User: How can a small helical binder cover a surface where greasy side chains lie among charged ones? My target is a DUF6455 domain-containing protein from Alphaproteobacteria.

Target sequence: MRWIDRLNERAELMGRMMETIGALNAAPHGMLAASELRLAAHRCLNCRQAEECLSWLDTHAGGADAAPDLCPNAALFADWKTRL

Starting 76-residue minibinder: MKEDRKKLFIEYAEADAKALKKEVKKARSSSGSDKEKEILEAVEAYLSEVSSSDLSPAEAFRLYLKLQFLEVAFDN

Predicted complex (target, then binder):
């Protein structure tokens, strides 16, 4: 699998996570949003639990209040949700 | 997702893609890396999806997110 295909897969996982936990509407806007999204992307690209992440997402399609502990961005996403 | 956020994400994606293409082309002329070529191809594919599809707000966000992932890959 090419590195770009892996990157696309990770971006999709992060997007699904944010939708599942309700963080999409809380995502920061403007300059701050871009830098924080890139921080989250960096953590997601270095994450070694993508299979566990996918499995969790598949079993929580109806939604969840927070990201699982396996997610390196759980605290960041929780913080973003407080900005609503 | 609200419809006003869809338009915002599409605008951000198009602006970020244009800026990224400029930086990658400049670096490619000096480095010659195959990574830069693959980034340019991905950006063109993402822009094609933006312009040719009636995207949902979530789909628009995911395209914007993919560009952020590319930015991280380019900077590293």
């Amino acid at each position: 699998m090419r590195w770009i295909d892996r990157l696309n897969e990770r971006a999709e996982l992060m997007g699904r996570m944010m939708e599942t936990i309700g963080a999409l509407n809380a995502a920061p806007h403007g300059m701050l949003a871009a830098s924080e999204l890139r921080l989250a992307a960096h953590r997601c690209l270095n994450c070694r639990q993508a299979e566990e992440c996918l499995s969790w997402l598949d079993t929580h399609a109806g939604g969840a209040d927070a990201a699982p502990d396996l997610c390196p961005n759980a605290a960041l996403f929780a913080d973003w949700k407080t900005r609503l | 997702m609200k419809e006003d956020r869809k338009k915002l994400f599409i605008e951000y994606a198009e602006a970020d893609a244009k800026a990224l293409k400029k930086e990658v082309k400049k670096a490619r002329s000096s480095s010659g890396s195959d990574k830069e070529k693959e980034i340019l191809e991905a950006v063109e594919a993402y822009l094609s999806e933006v312009s040719s599809s009636d995207l949902s707000p979530a789909e628009a966000f995911r395209l914007y997110l993919k560009l952020q992932f590319l930015e991280v890959a380019f900077d590293n």

Expert: It has to bury the nonpolar patches while leaving the charges with partners or water. All structures and outcomes here are computed rather than measured, so real binding may differ.

User: With the starting design as the current lead, is F61L/V72I tolerated without loss of affinity?

Expert: No, predicted affinity falls sharply. On binder helix 3, Leu61 keeps the phenylalanine's contacts with target Met18 and Leu24. Ile72 stays against target Arg38 and His42 but trades Leu45 for Ala41. The fit may suffer, though this trial cannot separate the mutations.

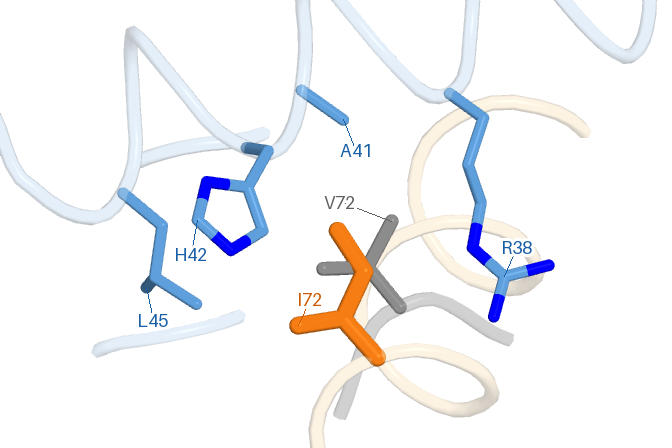
V72I, with the old side chain gray, the new one orange, and target Arg38, Ala41, His42 and Leu45 blue. These views use one predicted model apiece and draw its polar contacts as dashes; some don't hold up in repeat predictions, and the text doesn't count them.

User: Does R5K/F61L improve binding?

Expert: No, it makes predicted binding worse. On binder helix 1, Lys5 hydrogen-bonds to target His29, whereas arginine reached the Asn25 backbone. Binder Leu61 keeps target Leu24 but loses Met18, so either change could contribute.

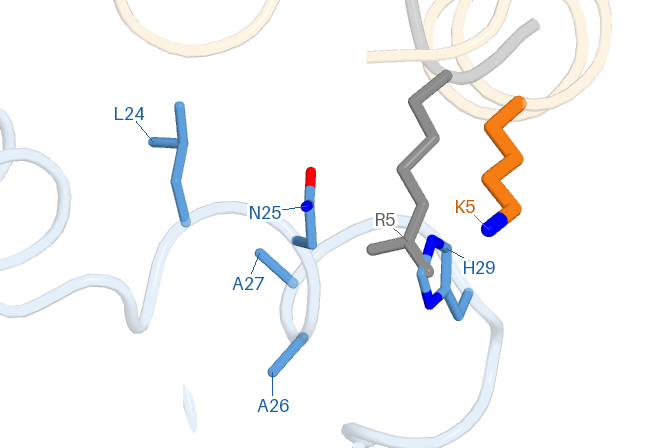
R5K near target Asn25 and His29.

User: In which direction does Y12M/R62P shift affinity?

Expert: Downward; predicted affinity drops steeply. Binder position 12 only grazes target Gly30 either way. Pro62 gives up the arginine's salt bridges to target Glu12 and Glu19 and makes no lasting contact. Lacking a backbone amide hydrogen, proline may also disturb helix 3.

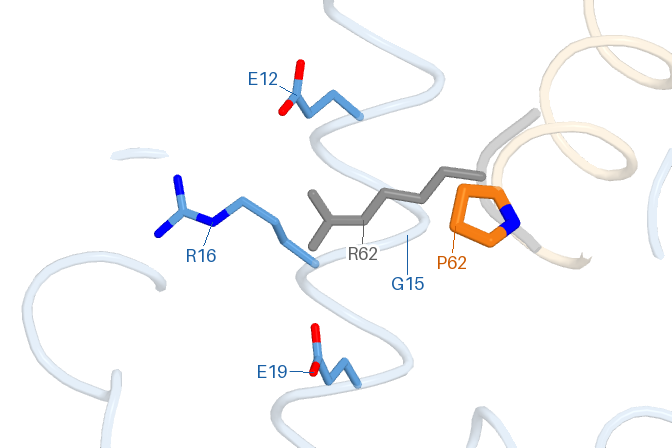
R62P near target Glu12, Arg16 and Glu19.

User: After I39W/L70I, does the binder hold the target more or less avidly?

Expert: Much less avidly, the prediction suggests. On binder helix 2, Ile39 rests against target Trp3, while the bulkier tryptophan finds no steady partner. Binder Ile70 still meets target Leu7, although its branching near the backbone may suit a helix less well.

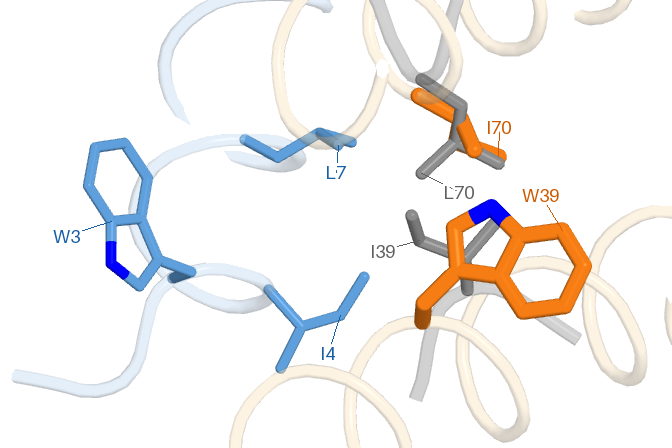
I39W/L70I beside target Trp3, Ile4 and Leu7.

User: Would K35Q/E71T be expected to raise or lower binding?

Expert: Lower it, most likely. Binder positions 35 and 71 still touch target Trp3 and Arg38, respectively, so their own contacts don't explain the decline. Elsewhere, binder Lys66 loses its salt bridge to target Glu12, which may matter.

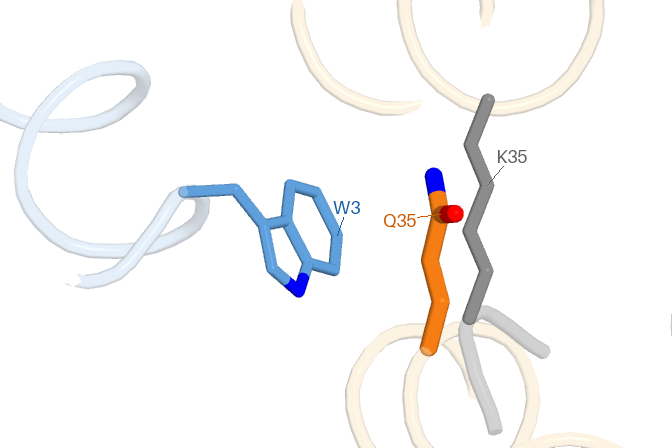
K35Q beside target Trp3.

User: Would the L65F/Q68N variant bind less well than the current lead?

Expert: Yes, far less well in the prediction. Binder Leu65 contacts target Met14, and phenylalanine also reaches Gly15, Met18, Leu24 and Leu37. The shorter binder Asn68 keeps target Leu37 but loses the hydrogen bond to Arg38. The ring may crowd the interface, or the lost bond may outweigh the added packing.

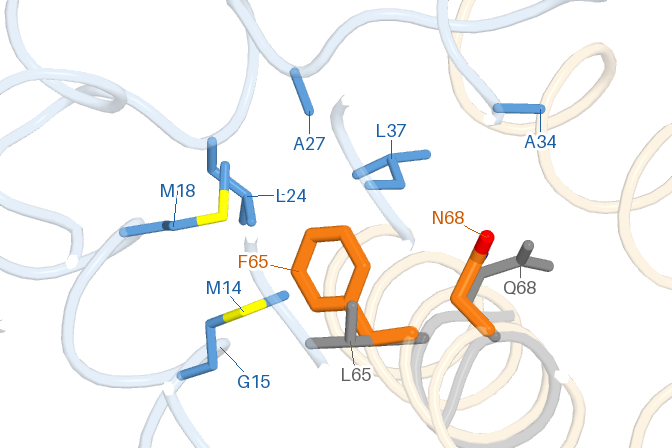
L65F/Q68N among target Met14, Met18, Leu24 and Leu37.

User: Is R5L/A58P tolerated without loss of affinity?

Expert: Yes, with predicted affinity about unchanged, so the current lead stays. Binder Leu5 leans on target His29 in place of the arginine's bond to the Asn25 backbone. Binder position 58 goes from grazing target Glu19 to touching Leu24. Proline is probably easier to accommodate here, near the start of helix 3.

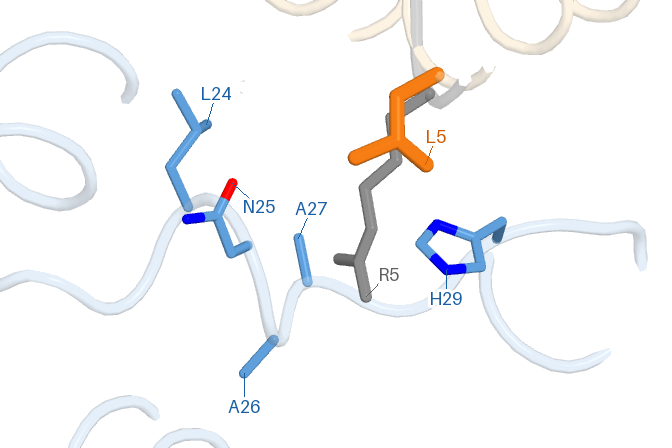
R5L near target Asn25 and His29.

User: Does L65A/K66A improve binding?

Expert: No, modelled binding is worse. Binder Ala65 only skims target Met14 and Leu37, while Ala66 loses the lysine's packing against target Ala11 and its salt bridge to Glu12. Methyl groups seem too short to fill this stretch.

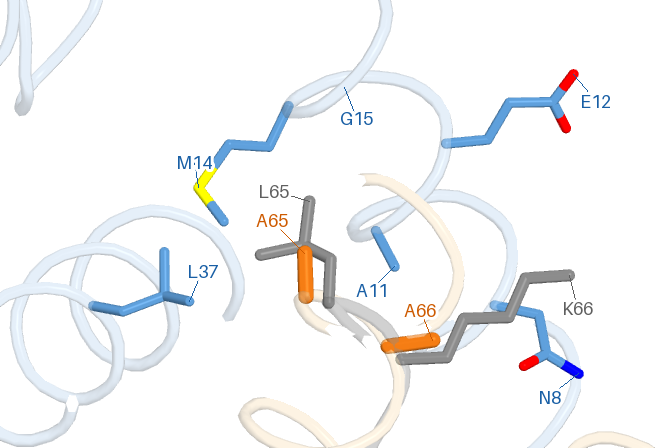
L65A/K66A facing target Ala11, Glu12, Met14 and Leu37.

User: Which way does L8Q/R62V shift affinity?

Expert: Upward; predicted affinity rises, and this becomes the current lead. Binder Gln8 loses a faint contact with target His29. Val62 rests against target Glu12 without the arginine's salt bridges, so those appear dispensable. Binder Arg5 also moves its hydrogen bond to target His29, and binder Lys66 gains contact with target Asn8. Neither mutation can take sole credit.

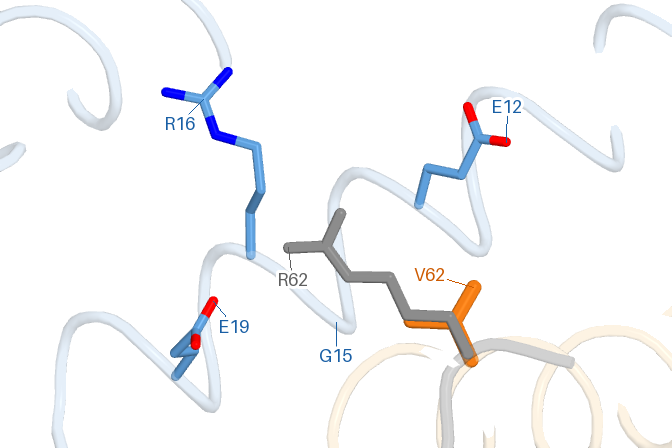
R62V near target Glu12, Arg16 and Glu19.

User: After E38Q/L70F, is binding more or less avid?

Expert: Far less avid, as modelled. On binder helix 2, Gln38 touches target Ile4 and drops the glutamate's hydrogen bond to Trp3. Binder Leu70 meets target Trp3 in the current lead, whereas phenylalanine lies against Ile4, Leu7 and Asn8. The ring may displace binder Tyr46, whose hydrogen bond to target Asn8 disappears.

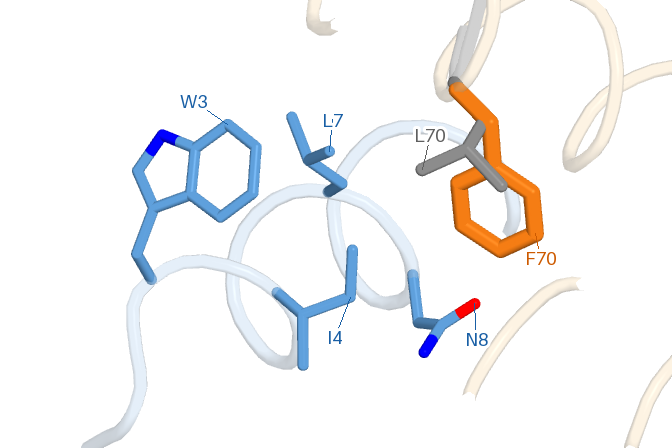
L70F beside target Trp3, Ile4, Leu7 and Asn8.

User: Would E38D/K66R raise or lower binding relative to the current lead?

Expert: It is expected to lower it. Binder Asp38 retains the hydrogen bond to target Trp3. Binder Arg66 keeps the salt bridge to target Glu12 but loses the lysine's close packing with Ala11 and Glu12. Both charges are preserved, which suggests a problem of shape.

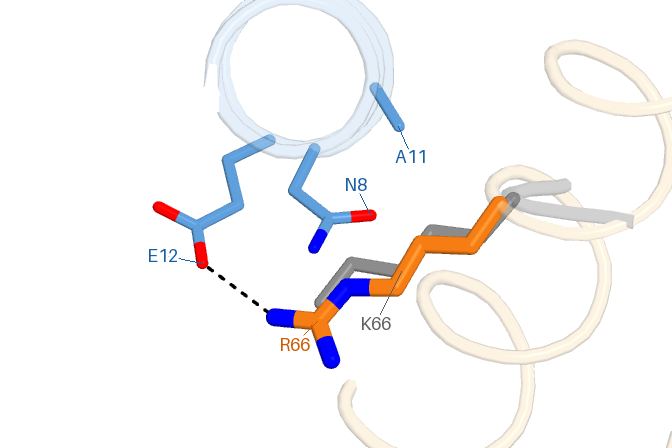
K66R facing target Asn8, Ala11 and Glu12.

User: Would the E38T/E71S variant bind less well?

Expert: No, it is predicted to bind better, and it becomes the current lead. Binder Thr38 gives up the hydrogen bond to target Trp3 but nestles against both Trp3 and Ile4, a nonpolar patch that may suit its methyl group. Binder Ser71 largely withdraws from target Arg38. Either mutation could supply the gain.

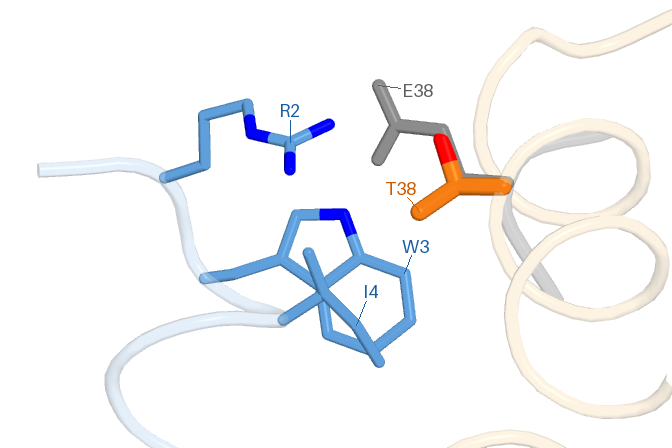
E38T beside target Arg2, Trp3 and Ile4.

User: Is R5L/V72I tolerated without loss of affinity?

Expert: No, computed affinity is lower. Binder Leu5 touches target Asn25 and Pro28 but cannot replace the arginine's hydrogen bonds to His29 and the Ala27 backbone. Binder Ile72 adds target Ala41 to the valine's contacts, while nearby binder Gln68 loses its bond to target Arg38. The polar losses may outweigh the extra packing.

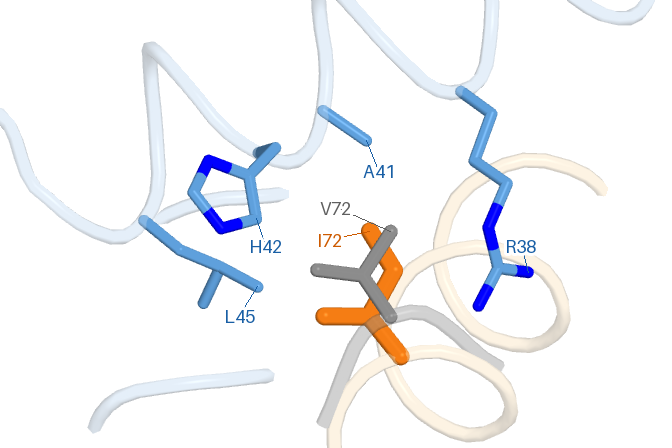
V72I among target Arg38, Ala41, His42 and Leu45.

User: Does D16E/L65K improve binding?

Expert: No, predicted binding is much worse. On binder helix 1, Glu16 loses only a marginal contact with target Arg38. Binder Lys65 keeps target Met14 and adds Ala11, but placing a charge in this nonpolar spot is probably costly.

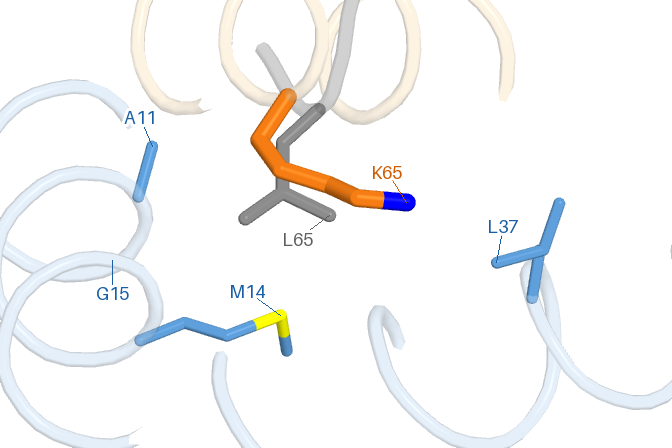
L65K facing target Ala11, Met14, Gly15 and Leu37.

User: In which direction does F61L/L67I shift affinity?

Expert: Neither; predicted affinity is about the same, and the current lead stays. Binder Leu61 holds target Met18 and Leu24 while losing Ala27, and binder position 67 has no lasting contact either way. The aromatic ring thus seems unnecessary in this background.

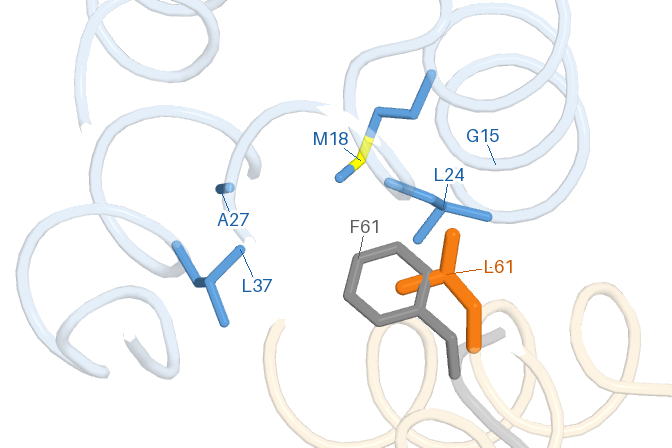
F61L near target Met18, Leu24 and Ala27.

User: After K35A/L70Y, does the binder bind more or less avidly?

Expert: Much less avidly, by prediction. Binder Ala35 settles against target Trp3, which the lysine only brushed. Binder Tyr70 leaves target Trp3 for Ile4 and Leu7 and hydrogen-bonds to Asn8, while binder Tyr46 loses its own bond there. As with phenylalanine, a ring may intrude on its neighbors.

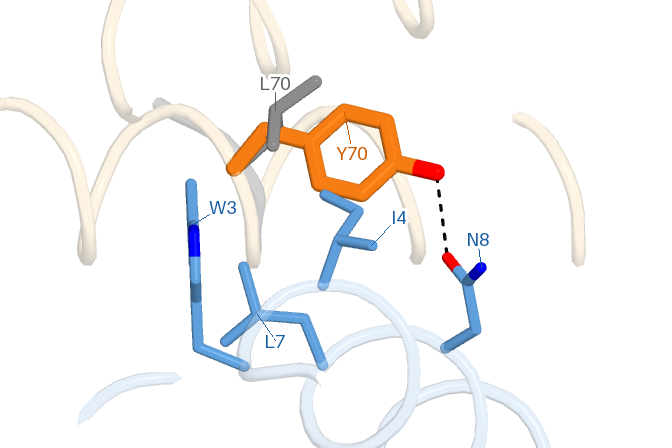
L70Y beside target Trp3, Ile4, Leu7 and Asn8.

User: Would R5A/K66R be expected to raise or lower binding?

Expert: Lower it, and by a large predicted margin. Binder Ala5 cannot make the arginine's hydrogen bonds to target Ala27 and His29. Binder Arg66 merely skims target Leu7, Asn8 and Ala11, with no salt bridge to Glu12. Loosening both sites plausibly explains the drop.

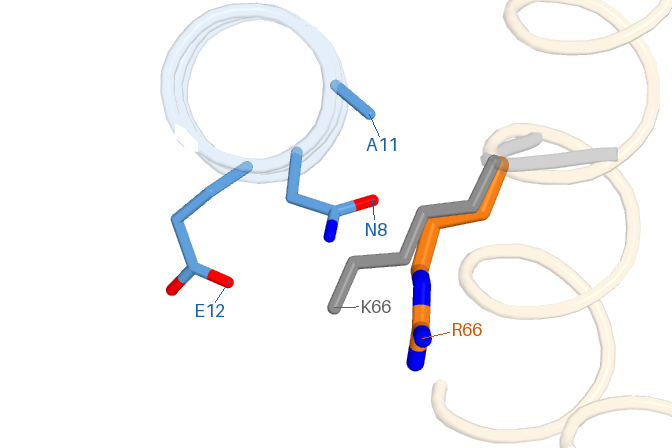
K66R near target Asn8, Ala11 and Glu12.

User: Would the L65Q/L70I variant bind less well than the current lead?

Expert: Yes, far less well, as computed. Binder Gln65 keeps target Met14 and bonds to the Ala11 backbone, perhaps too little return for burying an amide. Binder Ile70 loses target Trp3 and scarcely reaches Leu7. Binder Tyr46 again loses its bond to target Asn8.

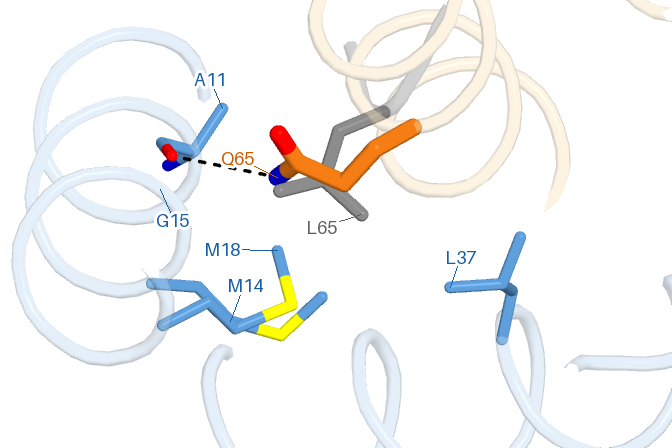
L65Q facing target Ala11, Met14, Met18 and Leu37.

User: Which design comes out best overall?

Expert: The one carrying L8Q/E38T/R62V/E71S, which has a confidently modelled interface and is predicted to bind better than the start.

Final sequence: MKEDRKKQFIEYAEADAKALKKEVKKARSSSGSDKEKTILEAVEAYLSEVSSSDLSPAEAFVLYLKLQFLSVAFDN

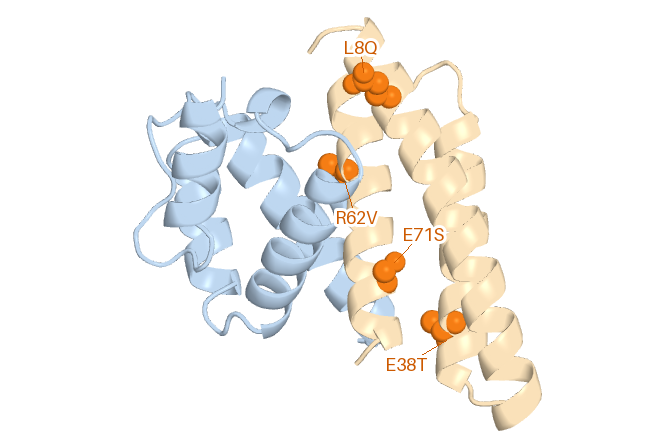
The final complex, with the target pale blue, the binder pale orange and the L8Q/E38T/R62V/E71S side chains as orange spheres.

User: What does this target want from a binder?

Expert: The predictions favor a closely fitted nonpolar face on binder helix 3. Phe69, never varied, sits among target Leu7, Met14, Ala41 and Leu45. Around it, the favored binder residues are leucine at 65 and 70, valine at 72, and phenylalanine at 61, where leucine can also serve in some backgrounds. On helix 2, binder Thr38 and Ile39 cover target Trp3.

The favored polar links join binder Lys66 to target Glu12, binder Tyr46 to target Asn8, binder Gln68 to target Arg38, and binder Arg5 to the target loop around His29. Small uncharged residues suffice at binder positions 62 and 71, despite the target charges nearby.

Designs fare worse in the predictions with rings or isoleucine at 70, with tiny, polar or aromatic residues at 65, or with tryptophan at 39, proline at 62, arginine at 66 or isoleucine at 72. Because the mutations come in pairs, each of these preferences remains an inference.